# Side-chain swaps in a minibinder against a bacterial DUF4242 protein

The target was a bacterial DUF4242 domain-containing protein.

Target sequence: MNTTHLLLASLLGVITSASALANSSPAPTAGHNLYVIERNIPAAGKLTPEQLRDISRTSCGVLKDLGPEIQWVQSYVTGDKIYCIYMAPNEEMIREHAKRGGFPADSVSKVANVISPKTAE

Starting minibinder: SVAEQADAKLKRFLRQIREATSGAERRRIRESFMREAKRLYDDAERNGTFASEDERELVTAIAAIGKYPPI

Modelled complex:
């Protein structure tokens, strides 16, 4: 492969938004905590990229309407579940946003620690 | 197809949620979508009109989104 392509891919472009998102650490900002919301969505893994995009756009729109105190970090879609990662000052804020959004907030867990291979160092 | 009908219902539901201005309105939209999706699923199951197990699973996932709408 041309060295220009490799360098450009490494520095500028082939590692795109998806790689940048995959490399982002979900660490809380000061005064905020991380929370995991577990959602049981049977066959969640069958949702298409278009459907997931539409769901994501809707999530962003609702969060803007509900205010800035809760931030959606990312979600992991597995075969039968979606694990949603949020940053918020406290659990009450997450539940308040769910109430204002018109949906239940089941299975909210505060993240006590984040560990990784770096933790073993 | 049943998948196309489910997808159309999902798109309309998500649009209604985005356009709604209150939690109570969003709850009503969610409840209506869940009834419609359940009816679509039950009709397809009863009439044997799912084209495949993959289609049945996809429609199940779409319906379940109403229970836990995005965020």
């Amino acid at each position: 492969m041309n060295t220009t392509h490799l360098l450009l891919a490494s520095l500028l472009g082939v590692i795109t938004s998806a790689s940048a998102l995959a490399n982002s650490s979900p660490a809380p900002t000061a005064g905020h905590n991380l929370y995991v919301i577990e959602r049981n969505i049977p066959a969640a893994g069958k949702l298409t990229p278009e459907q997931l995009r539409d769901i994501s756009r809707t999530s962003c729109g609702v969060l803007k309407d509900l205010g800035p105190e809760i931030q959606w970090v990312q979600s992991y879609v597995t075969g039968d579940k979606i694990y949603c990662i949020y940053m918020a000052p406290n659990e009450e804020m997450i539940r308040e946003h769910a109430k204002r959004g018109g949906f239940p907030a089941d299975s909210v867990s505060k993240v006590a620690n984040v560990i990784s291979p770096k933790t073993a160092e | 197809s049943v998948a196309e009908q489910a997808d159309a219902k999902l798109k309309r539901f998500l649009r209604q949620i985005r356009e709604a201005t209150s939690g109570a309105e969003r709850r009503r939209i969610r409840e209506s979508f869940m009834r419609e999706a359940k009816r679509l699923y039950d009709d397809a199951e009863r009439n044997g009109t799912f084209a495949s197990e993959d289609e049945r699973e996809l429609v199940t996932a779409i319906a379940a989104i109403g229970k836990y709408p995005p965020i």

Every structure here was modeled, and every effect on binding is a prediction rather than a measurement.

## Candidate 1

The variant combining Leu14 to Lys and Ala20 to Leu looked, in the prediction, like a far worse binder than the starting design. In the binder's first helix, Leu14 had rested against the target's Asp54, Ile55 and Thr58, while loop residue Ala20 only grazed target Asp65. The variant could not be placed reliably, perhaps because a charge had replaced a well-seated hydrophobic side chain.

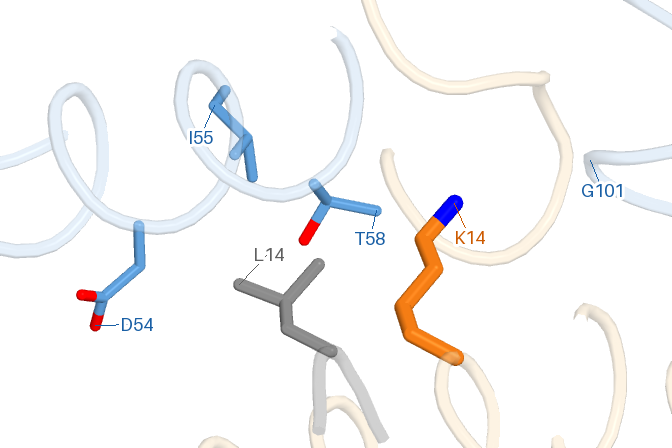
Leu14 to Lys near target Asp54, Ile55 and Thr58, with the old side chain gray, the new one orange and target residues blue. The close-ups each come from a single predicted structure, whose polar contacts are dashed; the text goes by what most predictions agree on, which may be fewer bonds.

## Candidate 2

With Ile17 to Gly and Ala61 to Ile, predicted binding fell far below that of the starting design. Ile17 had leaned on target Thr58, and Ala61, in the third helix, had nestled against target Ala43 and Leu47. No dependable complex emerged. Glycine may have loosened the first helix, or isoleucine crowded a close fit.

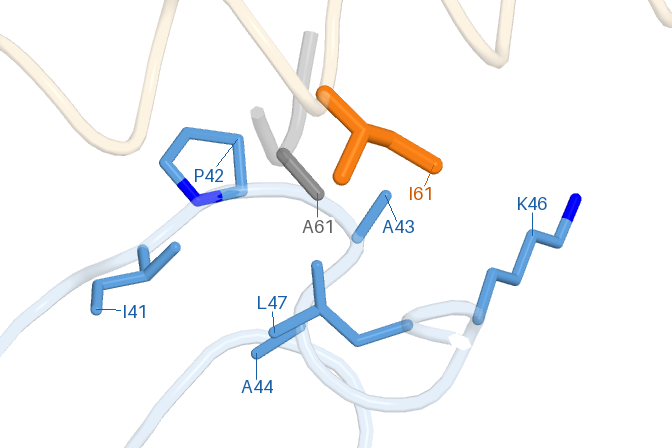
Ala61 to Ile near target Ala43 and Leu47.

## Candidate 3

For Ile62 to Trp with Ile71 to Met, modeled binding deteriorated sharply. Trp62 still met target Gln51. At the binder's tail, Met71 exchanged isoleucine's nonpolar contacts with target Leu63 and Tyr86 for a contact with Ser59 and backbone hydrogen bonds to Arg39, Ser59 and Tyr86. Binder Leu10 also left Gln51. The new hydrogen bonds apparently did not make up for the disturbed packing.

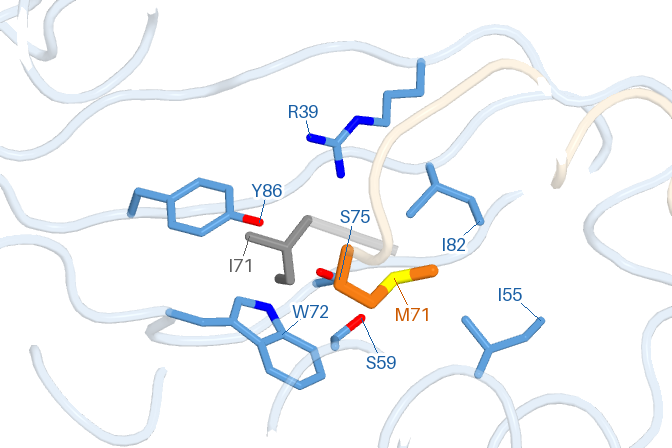
Ile71 to Met near target Arg39, Ser59 and Tyr86.

## Candidate 4

According to the prediction, Lys11 to Tyr and Leu58 to Tyr made the binder much worse at holding the target. Lys11 had formed salt bridges with target Glu50 and Asp54, whereas the neutral tyrosine found no lasting partner. In the third helix, Tyr58 gave up leucine's contact with target Leu47 and hydrogen-bonded to Gln51. Either loss could have mattered.

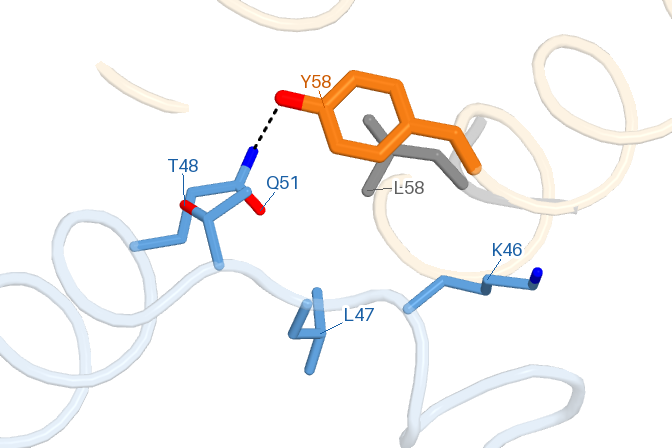
Leu58 to Tyr near target Leu47 and Gln51.

## Candidate 5

Lys11 to Tyr, now with Ala20 to Arg, was predicted to weaken binding greatly. The model gave no trustworthy arrangement of the two chains. Removing the charge facing target Glu50 and Asp54 was again a plausible cause, although neither Tyr11 candidate tested that swap alone.

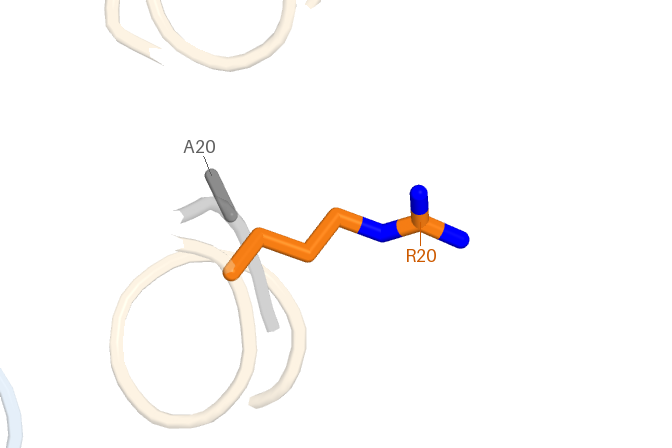
Ala20 to Arg, laid onto the earlier design's pose, with no target residue close enough to draw.

## Candidate 6

Introduced together, Leu14 to Phe and Ile65 to Arg severely compromised the predicted affinity. Both original side chains had touched target Ile55, and Ile65 had also reached Ile41 from the third helix. The variant's placement was uncertain, but a rigid ring and a charged group may have fitted this hydrophobic patch poorly.

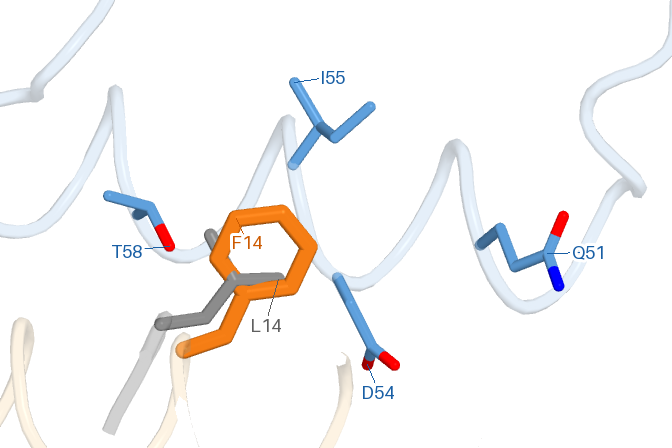
Leu14 to Phe near target Asp54, Ile55 and Thr58.

## Candidate 7

The variant with Ile17 to Thr and Arg27 to Tyr was modeled as about equal to the starting design. Threonine, β-branched like isoleucine, kept the contact with target Thr58. In the second helix, either residue at position 27 merely brushed target Gly102. Binder Lys11 lost its bridge to target Asp54 without evident cost. Neither swap was kept.

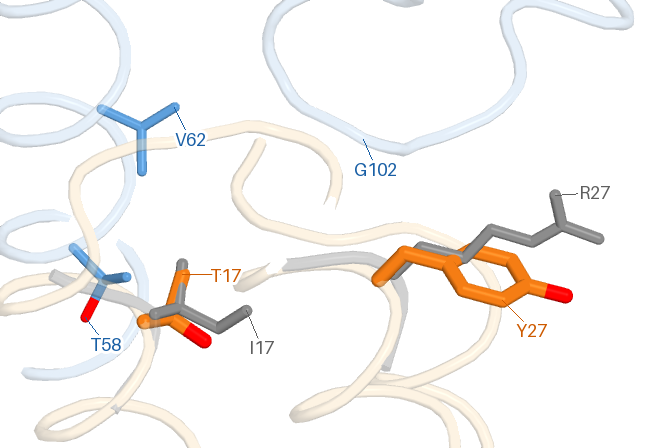
Ile17 to Thr and Arg27 to Tyr, with target Thr58, Val62 and Gly102.

## Candidate 8

With Gly23 to Ala and Ala64 to Tyr, predicted binding came out ahead, and this became the best design so far. Alanine, which suits a helix better than glycine, settled against target Arg100, where glycine had hardly reached. Tyr64 extended the third helix's coverage from target Ile41 to Pro42, and binder Tyr68 gained a hydrogen bond to the target's Asn40 backbone. Both swaps added nonpolar surface, and either may have helped.

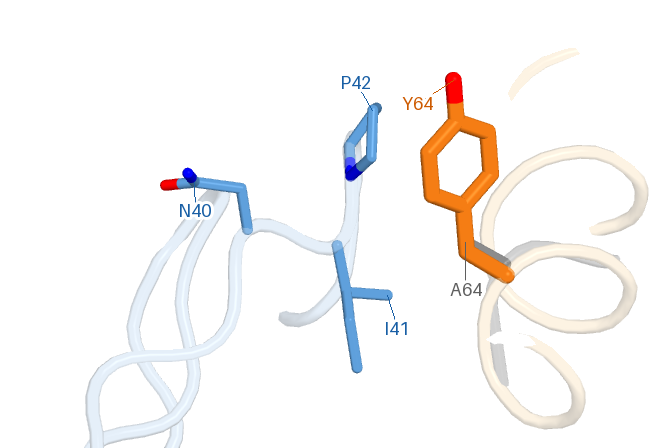
Ala64 to Tyr near target Asn40, Ile41 and Pro42.

## Candidate 9

For Asp7 to Tyr with Ala61 to Ser, modeled binding dropped steeply relative to the best design so far. Tyr7 traded a hydrogen bond to target Gln51 for bonds to Glu50 and Asp54, while binder Lys11 lost Glu50 and Leu10 lost Gln51. Ser61 kept alanine's contacts and bonded to the target backbone at Pro42 and Ala43. Tyrosine may have displaced useful neighbors, or burying serine's hydroxyl may have cost more than it returned.

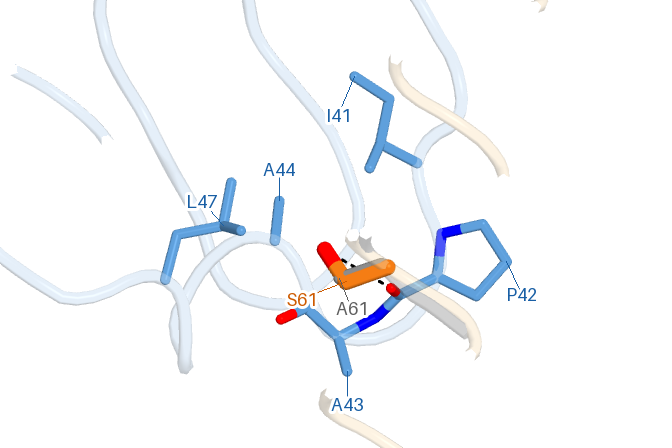
Ala61 to Ser near target Pro42, Ala43 and Leu47.

## Candidate 10

In the prediction, Ala23 to Val and Glu57 to Tyr left the binder worse at holding the target. Val23 still touched target Arg100. Tyr57 lay against target Ala43 and Lys46 as glutamate had, but could not form its salt bridge with Lys46. That loss was a likely contributor, and binder Tyr68 also lost its bond to target Asn40.

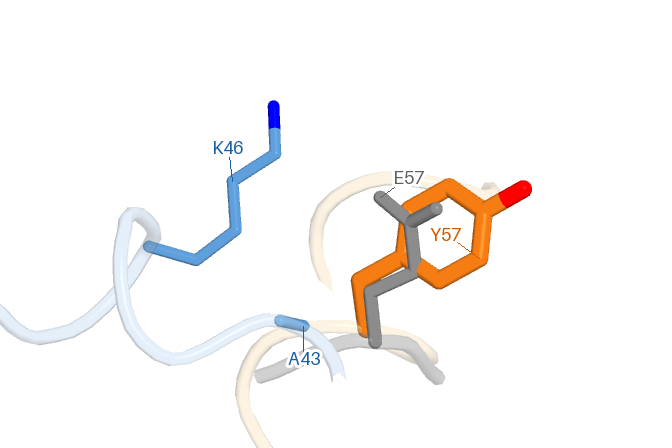
Glu57 to Tyr near target Ala43 and Lys46.

## Candidate 11

Ala61 to Asn with Pro70 to Leu was predicted to weaken binding substantially. Asn61 hydrogen-bonded to the target backbone at Pro42 and Ala43, but both it and binder Leu58 lost contact with target Leu47. Leu70 reached new partners in target Val62 and Leu63, at the price of proline's rigidity. A polar group at position 61 or a looser tail could have outweighed the added contacts.

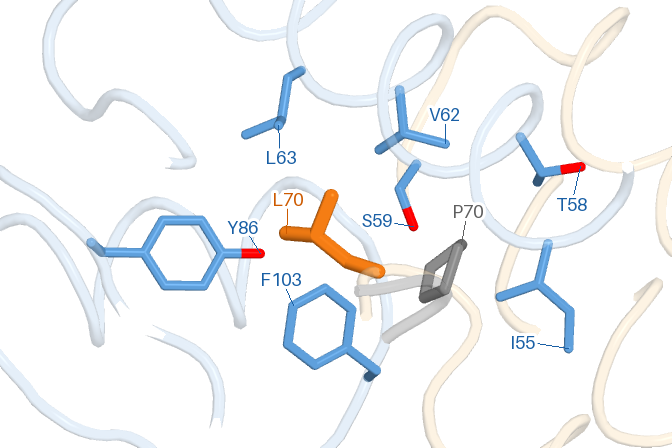
Pro70 to Leu near target Ser59, Val62, Leu63 and Phe103.

## Candidate 12

Together, Leu14 to Val and Arg30 to Gln gave a much poorer predicted affinity. The shorter valine lost target Ile55 and Thr58, touching only Asp54 and Arg57, and binder Arg18 lost its hydrogen bond to Thr58, suggesting that the first helix had shifted. In the second helix, Gln30 kept neither arginine's bond to the target's Gly102 backbone nor its contact with Phe103.

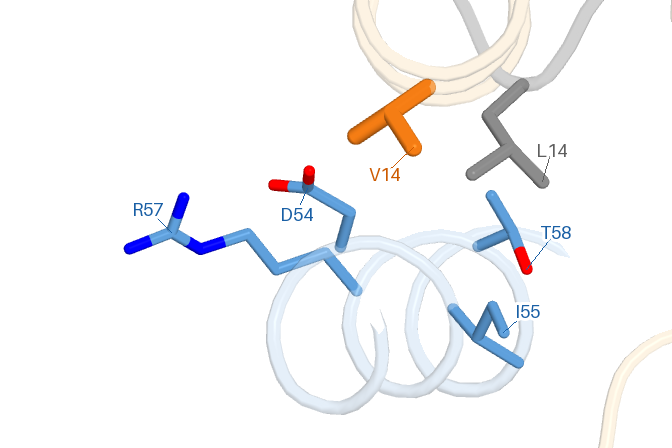
Leu14 to Val near target Asp54, Ile55, Arg57 and Thr58.

## Candidate 13

The variant with Arg30 to Met and Glu57 to Asp looked like a better binder in the model, and both swaps were carried forward. Met30 gave up the bond to target Gly102 but stayed against Phe103, a natural partner for its nonpolar chain. Asp57, though shorter, preserved the salt bridge with target Lys46. Binder Ile65 and Pro70 picked up target Leu47 and Ile55, respectively, so better packing elsewhere may have contributed.

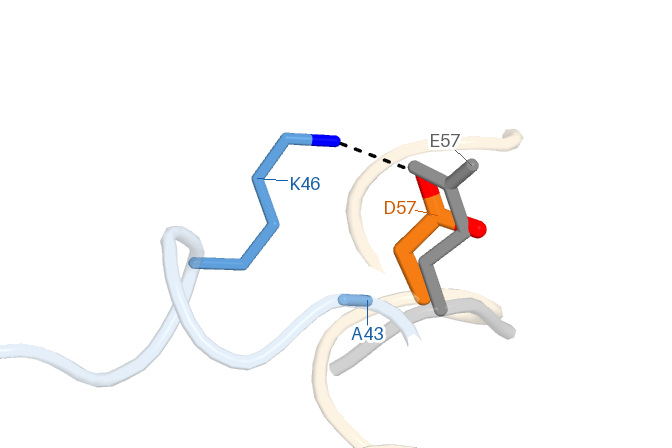
Glu57 to Asp near target Ala43 and Lys46.

## Candidate 14

With Arg18 to Ser and Ala61 to Lys, predicted binding fell far short of the best design so far. No reliable binding mode was found. Serine was probably too short to reproduce arginine's hydrogen bond and packing with target Thr58, while lysine brought length and charge to the snug spot beside target Ala43 and Leu47.

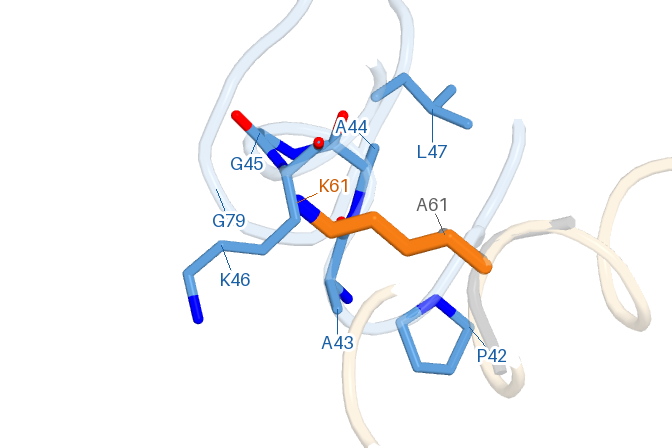
Ala61 to Lys, laid onto the earlier design's pose, near target Ala43, Lys46 and Leu47.

## Candidate 15

For Leu10 to Ile with Arg27 to Ser, modeled binding persisted essentially unchanged, and the pair was not kept. Ile10 left target Gln51 and only skimmed Ile55, while Ser27 retained little of arginine's contact with target Gly102. Neither original contact seemed to carry much weight.

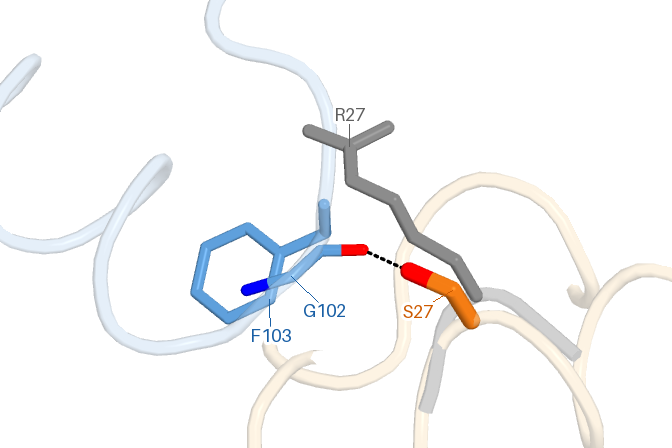
Arg27 to Ser near target Gly102 and Phe103.

## Candidate 16

According to the prediction, Leu10 to Phe and Arg27 to Asn made the binder about as good at holding the target as before, and neither was adopted. Phe10 spanned target Gln51 and Ile55, while Asn27 scarcely reached target Gly102. The contacts did not explain why the ring's wider reach brought no gain.

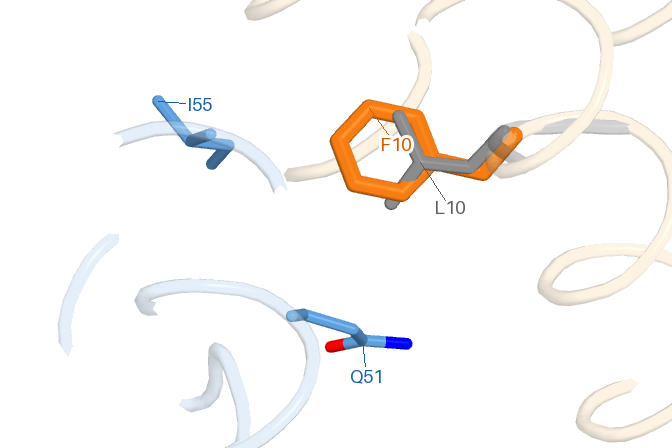
Leu10 to Phe near target Gln51 and Ile55.

## What the target wanted from a binder

The best design overall was candidate 13, predicted to bind far better than the starting design. It carried Gly23 to Ala, Arg30 to Met, Glu57 to Asp and Ala64 to Tyr.

Final sequence: SVAEQADAKLKRFLRQIREATSAAERRRIMESFMREAKRLYDDAERNGTFASEDERDLVTAIAYIGKYPPI

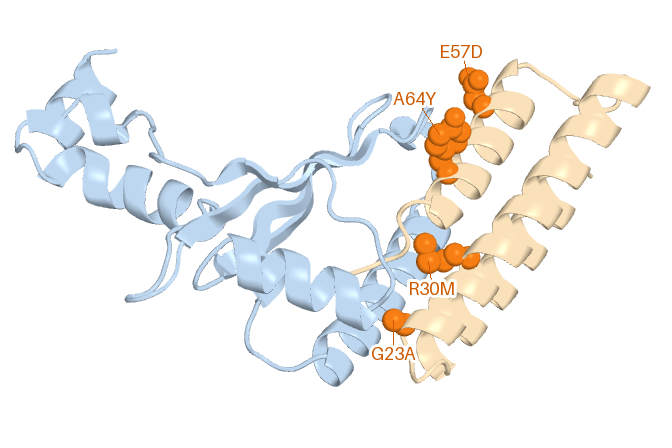
The final complex, with the target pale blue, the binder pale orange and side chains that differ from the start as orange spheres.

Because every swap came paired, preferences at single positions remained inferences. The predictions favored a hydrophobic center, with binder Leu14, Leu58, Ala61 and Ile65 covering the target's Ala43, Leu47, Ile55 and Thr58, and the tail's Pro70 and Ile71 reaching Ile55 and Leu63. Around it they favored nonpolar surface from binder Ala23, Met30 and Tyr64 against target Arg100, Phe103 and Pro42, respectively.

The preferred polar contacts were binder Lys11 facing target Glu50 and Asp54, an acid at binder position 57 facing target Lys46, and binder Arg18 bonding to target Thr58. Binder positions 10 and 27 tolerated varied side chains, and position 17 accepted threonine.

The predictions argued against replacing binder Leu14 or Ala61, since every candidate that did so fared far worse. They also disfavored removing the charge at binder position 11 or 57, and trading nonpolar packing for extra hydrogen bonds.